# Mutating a minibinder against a cupin domain

The target was a cupin domain-containing protein.

Target sequence: MIKIEEMSEGPLVKDLKALAEFAQDAIVSKVFLDRPAVNMTLFCMSRGQSLSEHTASKPAAIHVLQGRGVIHLGEEKYDATAGTWVYMPKDQRHAIDAAEDMVFLLTLFKQG

Starting binder: DEEENLLFSIELEDKKGEEAIAYARMEGGFSRVKIILNGEEVHLILDFDEEEVEERKEEIVEIVQRFIDSR

Predicted structure:
């Protein structure tokens, strides 16, 4: 969790492993970078949690940092593990199922 | 923009008596609960639609309470 401070537009160094946190019955998300061009959010899904199919109006990327799951892109399914990287153009339908406690980084490209 | 789609807010305390405030809103087709506790911001995402949030407010409060107590 980044506390918002005055003049927080410079470089940032963050330990994402230390930021990870899980909840029962909910997905935890923490925005750690929010700039005019980009938002970066850490998502933590406990084993068995799902993020139902949806779209976003801006392009995004998912980078799996820890754990395992399935990422759905339209009708296609992809096994996801640490190191899996996904690019989603705007309006791409997607869903995520966590097979293990799963941590992923979401980058949202806000300009466009 | 942060005021748009606000469904409810509630004040809570964790097990240590620290005050938290939670804001529930719809965003991107999902219910999202923003929690402010000890100057930190964390979001919980729940797979509830808007009608479900209104009908299941007590359940959402329990989920948030468990989360802040587990920290």
């Amino acid at each position: 969790m980044i506390k918002i401070e005055e003049m927080s537009e410079g470089p940032l160094v963050k330990d994402l492993k230390a930021l990870a946190e899980f909840a029962q019955d909910a997905i935890v998300s923490k925005v750690f970078l929010d700039r005019p061009a980009v938002n970066m959010t850490l998502f933590c899904m406990s084993r068995g949690q799902s993020l139902s199919e949806h779209t976003a109006s801006k392009p995004a990327a998912i980078h799996v940092l820890q754990g395992r799951g399935v990422i759905h892109l339209g009708e296609e399914k992809y096994d996801a593990t640490a190191g899996t990287w996904v690019y989603m153009p705007k309006d791409q339908r997607h869903a995520i199922d966590a097979a293990e406690d799963m941590v992923f980084l979401l980058t949202l490209f806000k300009q466009g | 923009d942060e005021e748009e789609n606000l469904l409810f807010s509630i004040e809570l305390e964790d097990k240590k008596g620290e005050e938290a405030i939670a804001y529930a809103r719809m965003e991107g087709g999902f219910s999202r609960v923003k929690i402010i506790l000890n100057g930190e911001e964390v979001h919980l995402i729940l797979d509830f639609d808007e009608e479900e949030v209104e009908e299941r407010k007590e359940e959402i409060v329990e989920i948030v309470q468990r989360f802040i107590d587990s920290r």

All structures and binding outcomes here are computer predictions, not measurements.

## The pairing strand and its neighbors

The first trial, E41D, L44F and F67L in the binder, was predicted to be strongly damaging. On strand 4, D41 gained a backbone hydrogen bond to target V31, and F44 reached target A23 as well as A26 and V28. On the helix, however, L67 lost the phenylalanine's packing against target E21 and A23, and the binder shifted. The starting design remained the parent.

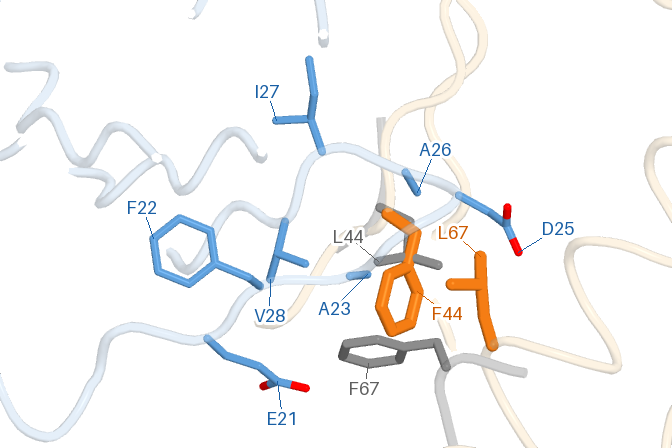
L44F and F67L near target E21, A23, A26 and V28, with old side chains gray, new ones orange and target residues blue. Here and below, any dashes link polar atoms that lie close in one sampled model; only those that persist from model to model count as bonds in the text.

E40M, E41R and L44I were also computed to be very unfavorable. M40 made no lasting contact, and R41 formed a salt bridge with target E6. Leucine 44 had rested on target A26 and V28, which isoleucine only grazed, perhaps because it branches closer to the backbone.

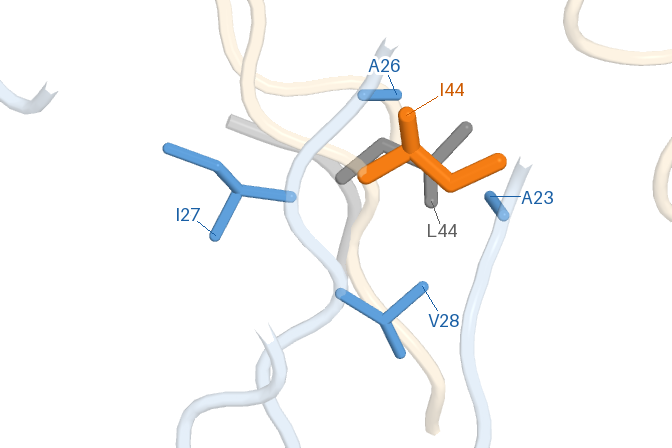
L44I beside target A26, I27 and V28.

An unfavorable prediction followed for E40A, H43S and I45M. Position 40 stayed free, and positions 43 and 45 kept the backbone hydrogen bonds to target S29 and I27 that paired the two strands. M45 still touched target F43 but no longer packed against I27, while binder F30 left target L51 and S52. The cost may have lain in this wider loosening.

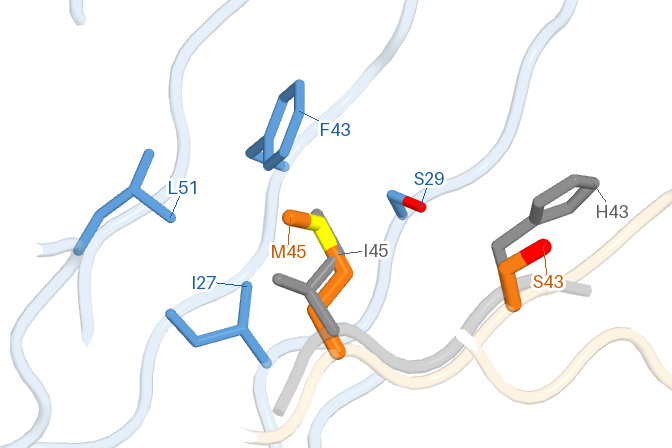
I45M and H43S with target I27, S29 and F43.

E40D, V42A and D47E were predicted to be damaging. D40 found no partner, A42 still met target K30, and E47 kept the hydrogen bond to target S52 while adding contacts with L51 and S52. The contacts do not explain the loss.

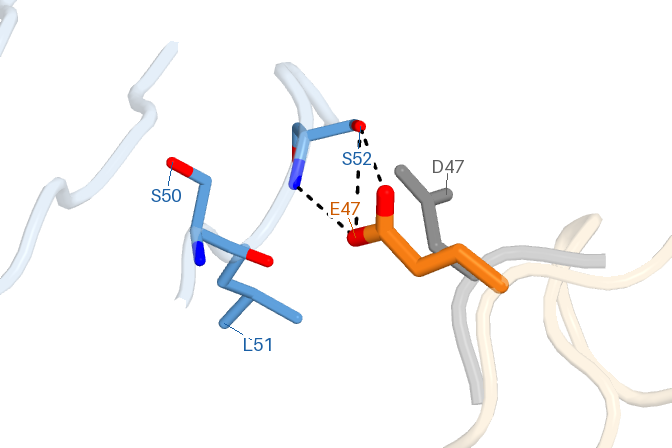
D47E beside target S50, L51 and S52.

## The flanking side chains

Together, F30Q, I63F and F67L were computed to be highly unfavorable. On strand 3, F30 had lain against target L51, S52 and H54; glutamine traded much of that packing for hydrogen bonds to S50 and S52. Along the helix, position 63 left target D25, R66 lost its salt bridge to that residue, and L67 retained only target E21. New polar bonds apparently could not offset disruption on both flanks.

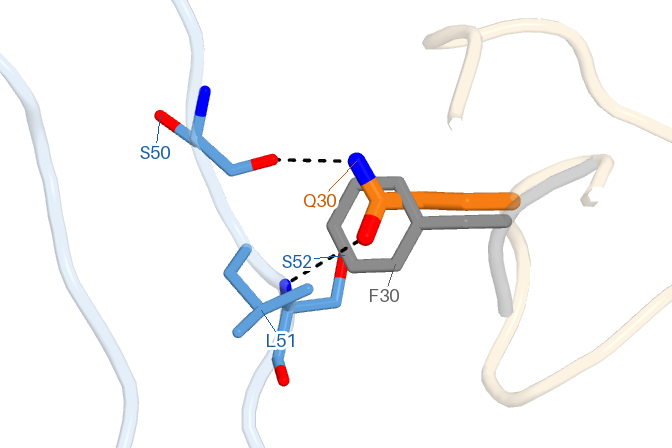
F30Q near target S50, L51 and S52, with the old binder superimposed on the new pose.

The next trial, V42F and I45T, was predicted to be severely damaging. F42 touched target K30, as valine had. T45 preserved the backbone bond but gave up packing against target I27 and F43, a hydrophobic patch probably ill suited to a small polar side chain.

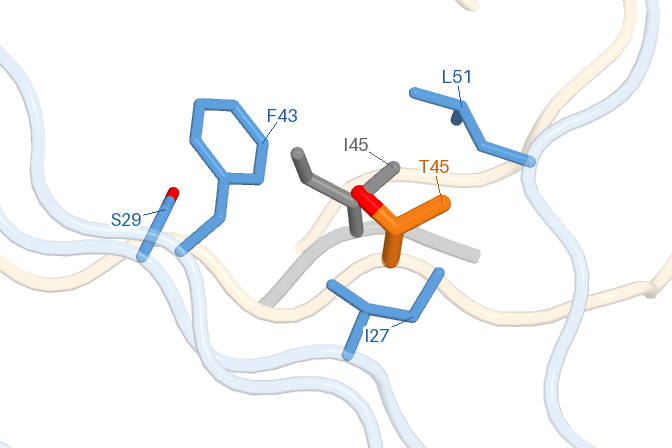
I45T facing target I27, F43 and L51.

## The helix and C-terminus

R66K and R71L were predicted to be tolerated, with no clear gain, and were not kept. Lysine maintained the salt bridge to target D25. L71 touched target M1, giving up a salt bridge with target E21 but also escaping the like charge of target K30, effects that may have cancelled.

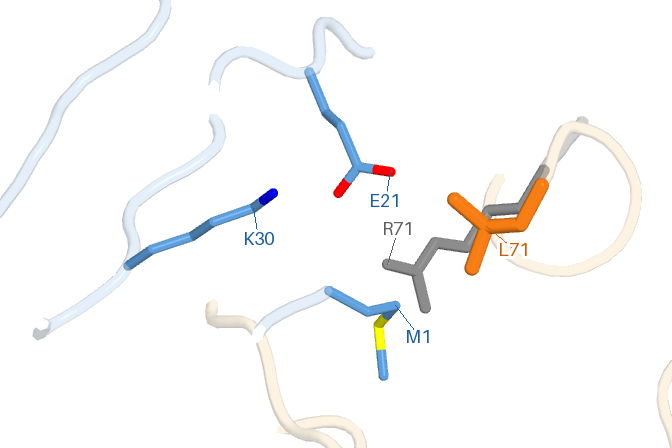
R71L among target M1, E21 and K30.

For I63L, R66L and F67W, the computed effect was strongly unfavorable. L63 still lay against target D25, but uncharged L66 could not form the salt bridge. W67 hydrogen-bonded to target E21 and lost A23. Either loss could have mattered.

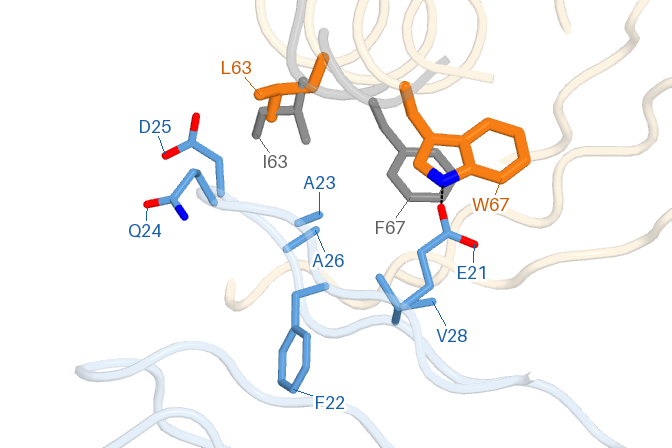
F67W and I63L near target E21, A23 and D25.

## Across the sheet and helix

G28Q, L37M and H43N were computed to be favorable, and all three entered the new parent. Q28 brushed target T55 from a loop where glycine had made no contact. Position 37 stayed off the target, and N43 retained the backbone bond to target S29. These modest changes do not reveal which mutation helped.

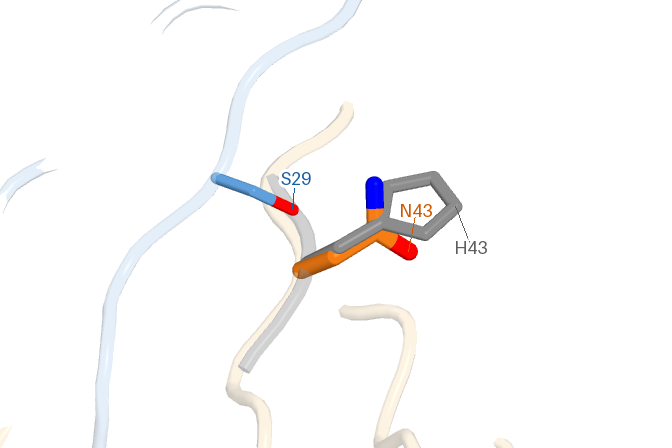
H43N opposite target S29.

On this parent, D47K, R66K and F67Q were predicted to be damaging. K47 lost a glancing contact with target S52, and K66 exchanged the salt bridge to target D25 for a hydrogen bond to Q24. Q67 still touched target A23 and hydrogen-bonded to E21 and the F22 backbone, possibly a poor substitute for aromatic packing.

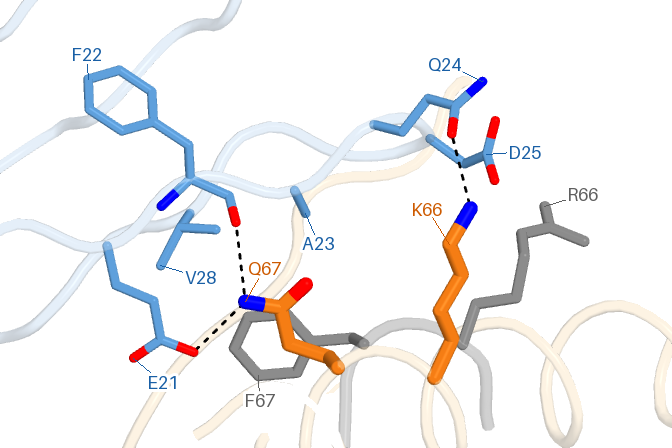
F67Q and R66K along target E21 to D25.

L46I with F67L drew a strongly unfavorable prediction. I46 stayed against target A26, whereas L67 kept target E21 but lost A23. This suggests that the ring's reach across both residues mattered, although branching at 46 may also have contributed.

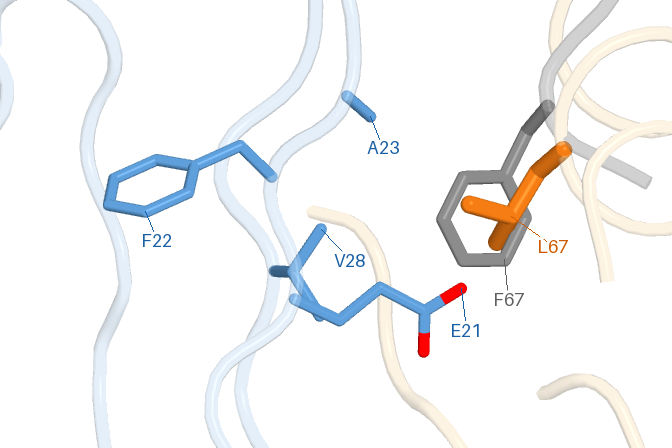
F67L near target E21, A23 and V28.

N43R, L44I and I45A were predicted to be very damaging. The backbone pairing survived at 43 and 45, but I44 only skimmed target A26, A45 fell short of target I27 and F43, and binder I63 left target D25. Strand pairing seemed insufficient without the packing around it.

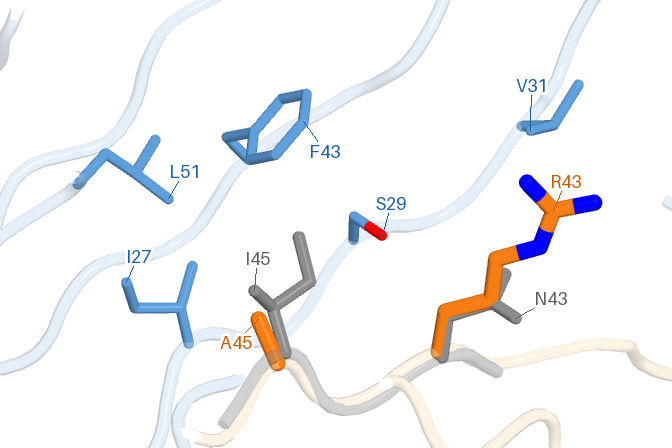
I45A and N43R opposite target I27, S29 and F43.

S31L and L46M were predicted to be advantageous and were carried forward. Position 31 had no stable target contact before or after, and M46 sat against target A26 as leucine had. Flexible methionine may have fitted better, or L31 may have steadied strand 3, but the contacts leave the gain unexplained.

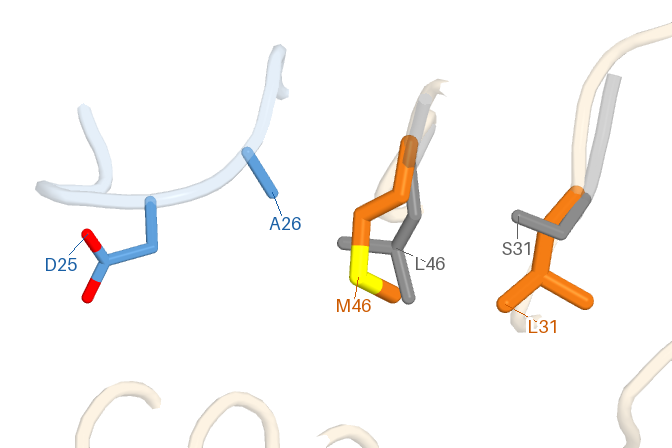
L46M and S31L with target D25 and A26.

Against the updated parent, L44I, I45V and F67Y were computed to be highly unfavorable. I44 kept target A26, but the shorter V45 held target I27 only through its backbone. Y67 gained a hydrogen bond to target E21 while losing A23 and V28; its hydroxyl may have drawn the ring away from them. New contacts elsewhere, with target M1 and I2, did not compensate.

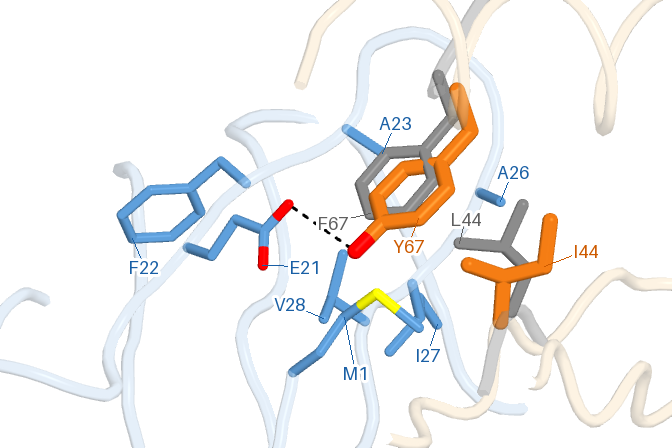
F67Y and L44I near target E21, A23, A26 and V28.

The computed effect of Q28N and N43D was neutral, so the parent stood. N28 preserved glutamine's hydrogen bond to the target T55 backbone. D43 remained paired with target S29, replacing an additional hydrogen bond with packing. Similar polar side chains appeared to serve about equally well.

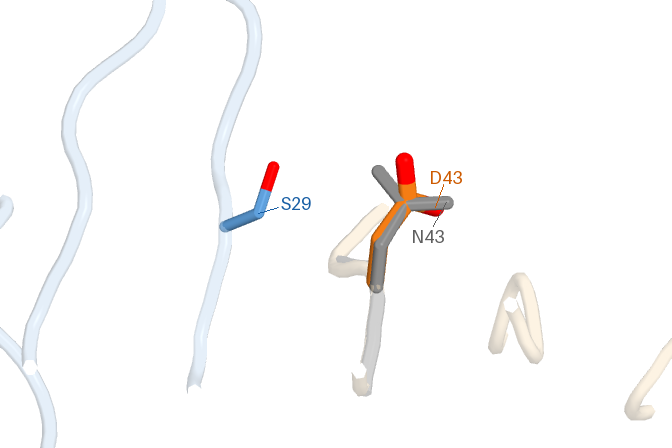
N43D beside target S29.

V42F and R66M were predicted to be severely damaging. F42 reached target E21 as well as K30, while binder F67 lost its contact with target E21, suggesting competition between the rings. M66 merely grazed target D25, with no charge to sustain the salt bridge.

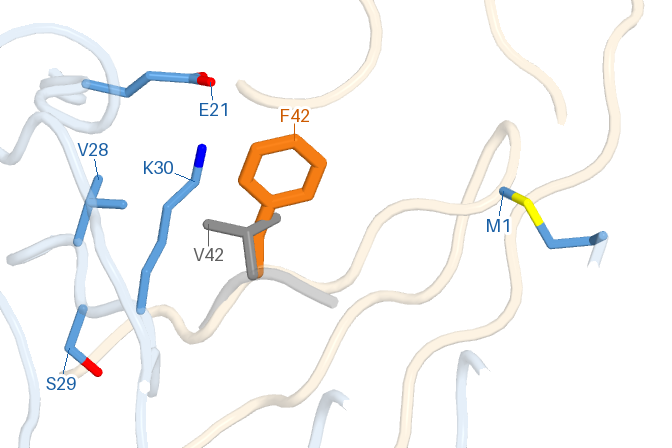
V42F near target E21, V28 and K30.

F30P, I63L and R71E were computed to be unfavorable. Proline reduced the broad contact with target L51, S52 and H54 to a light touch on L51, and it generally suits strands poorly. L63 stayed on target D25, but E71 put a negative charge near target E21, probably turning attraction into repulsion.

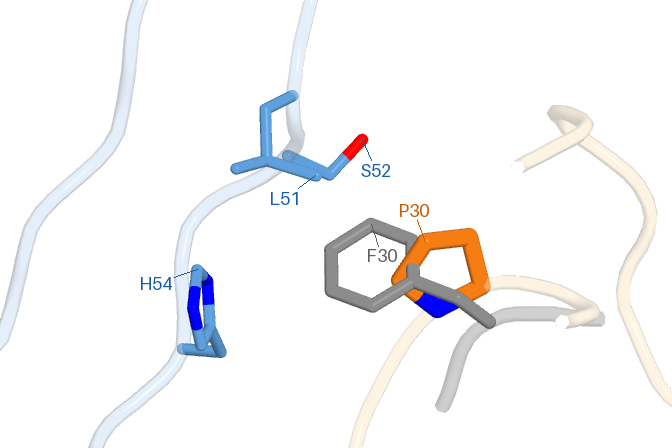
F30P facing target L51, S52 and H54.

N43F and I45L were predicted to be tolerated, leaving the parent in place. The backbone pairing with target S29 and I27 persisted, although the extra hydrogen bond at 43 and the packing of 45 against target I27 disappeared. Binder L44 regained target V28, which may have compensated, and leucine preserved isoleucine's size and hydrophobicity.

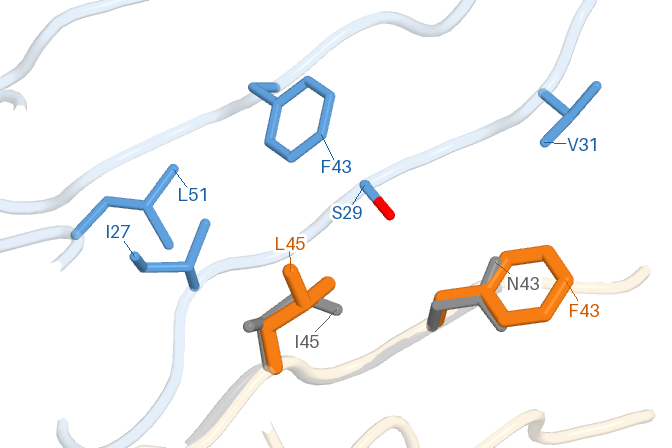
I45L and N43F opposite target I27, S29 and V31.

## The whole interface

The best design carried G28Q, S31L, L37M, H43N and L46M. Its binding was computed to be far more favorable than that of the start, with a confidently predicted interface.

Final binder: DEEENLLFSIELEDKKGEEAIAYARMEQGFLRVKIIMNGEEVNLIMDFDEEEVEERKEEIVEIVQRFIDSR

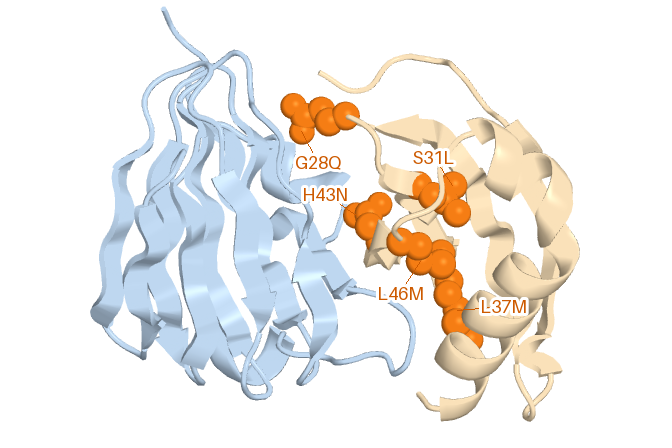
The final complex, with the target pale blue, the binder pale orange and side chains that differ from the start as orange spheres.

The predictions favor a binder strand paired with target S29 and I27 through positions 43 and 45. Position 43 accepted varied side chains, whereas 45 fared best as isoleucine or leucine. Around them, the preferred designs had valine at 42 against target K30, and leucine at 44 and methionine at 46 against target A26.

On one flank, the predictions favor phenylalanine at 30 over target L51, S52 and H54, and an amide at 28 reaching the target T55 backbone. On the other, they favor isoleucine at 63 and a positive charge at 66 by target D25, with phenylalanine at 67 spanning target E21, A23 and V28.

Because mutations came in groups, individual blame remains an inference. Still, the predictions argue against replacing either phenylalanine, neutralizing 66, shrinking 45, placing isoleucine at 44 or putting a ring at 42. Extra hydrogen bonds repeatedly failed to rescue designs that had lost their aromatic packing.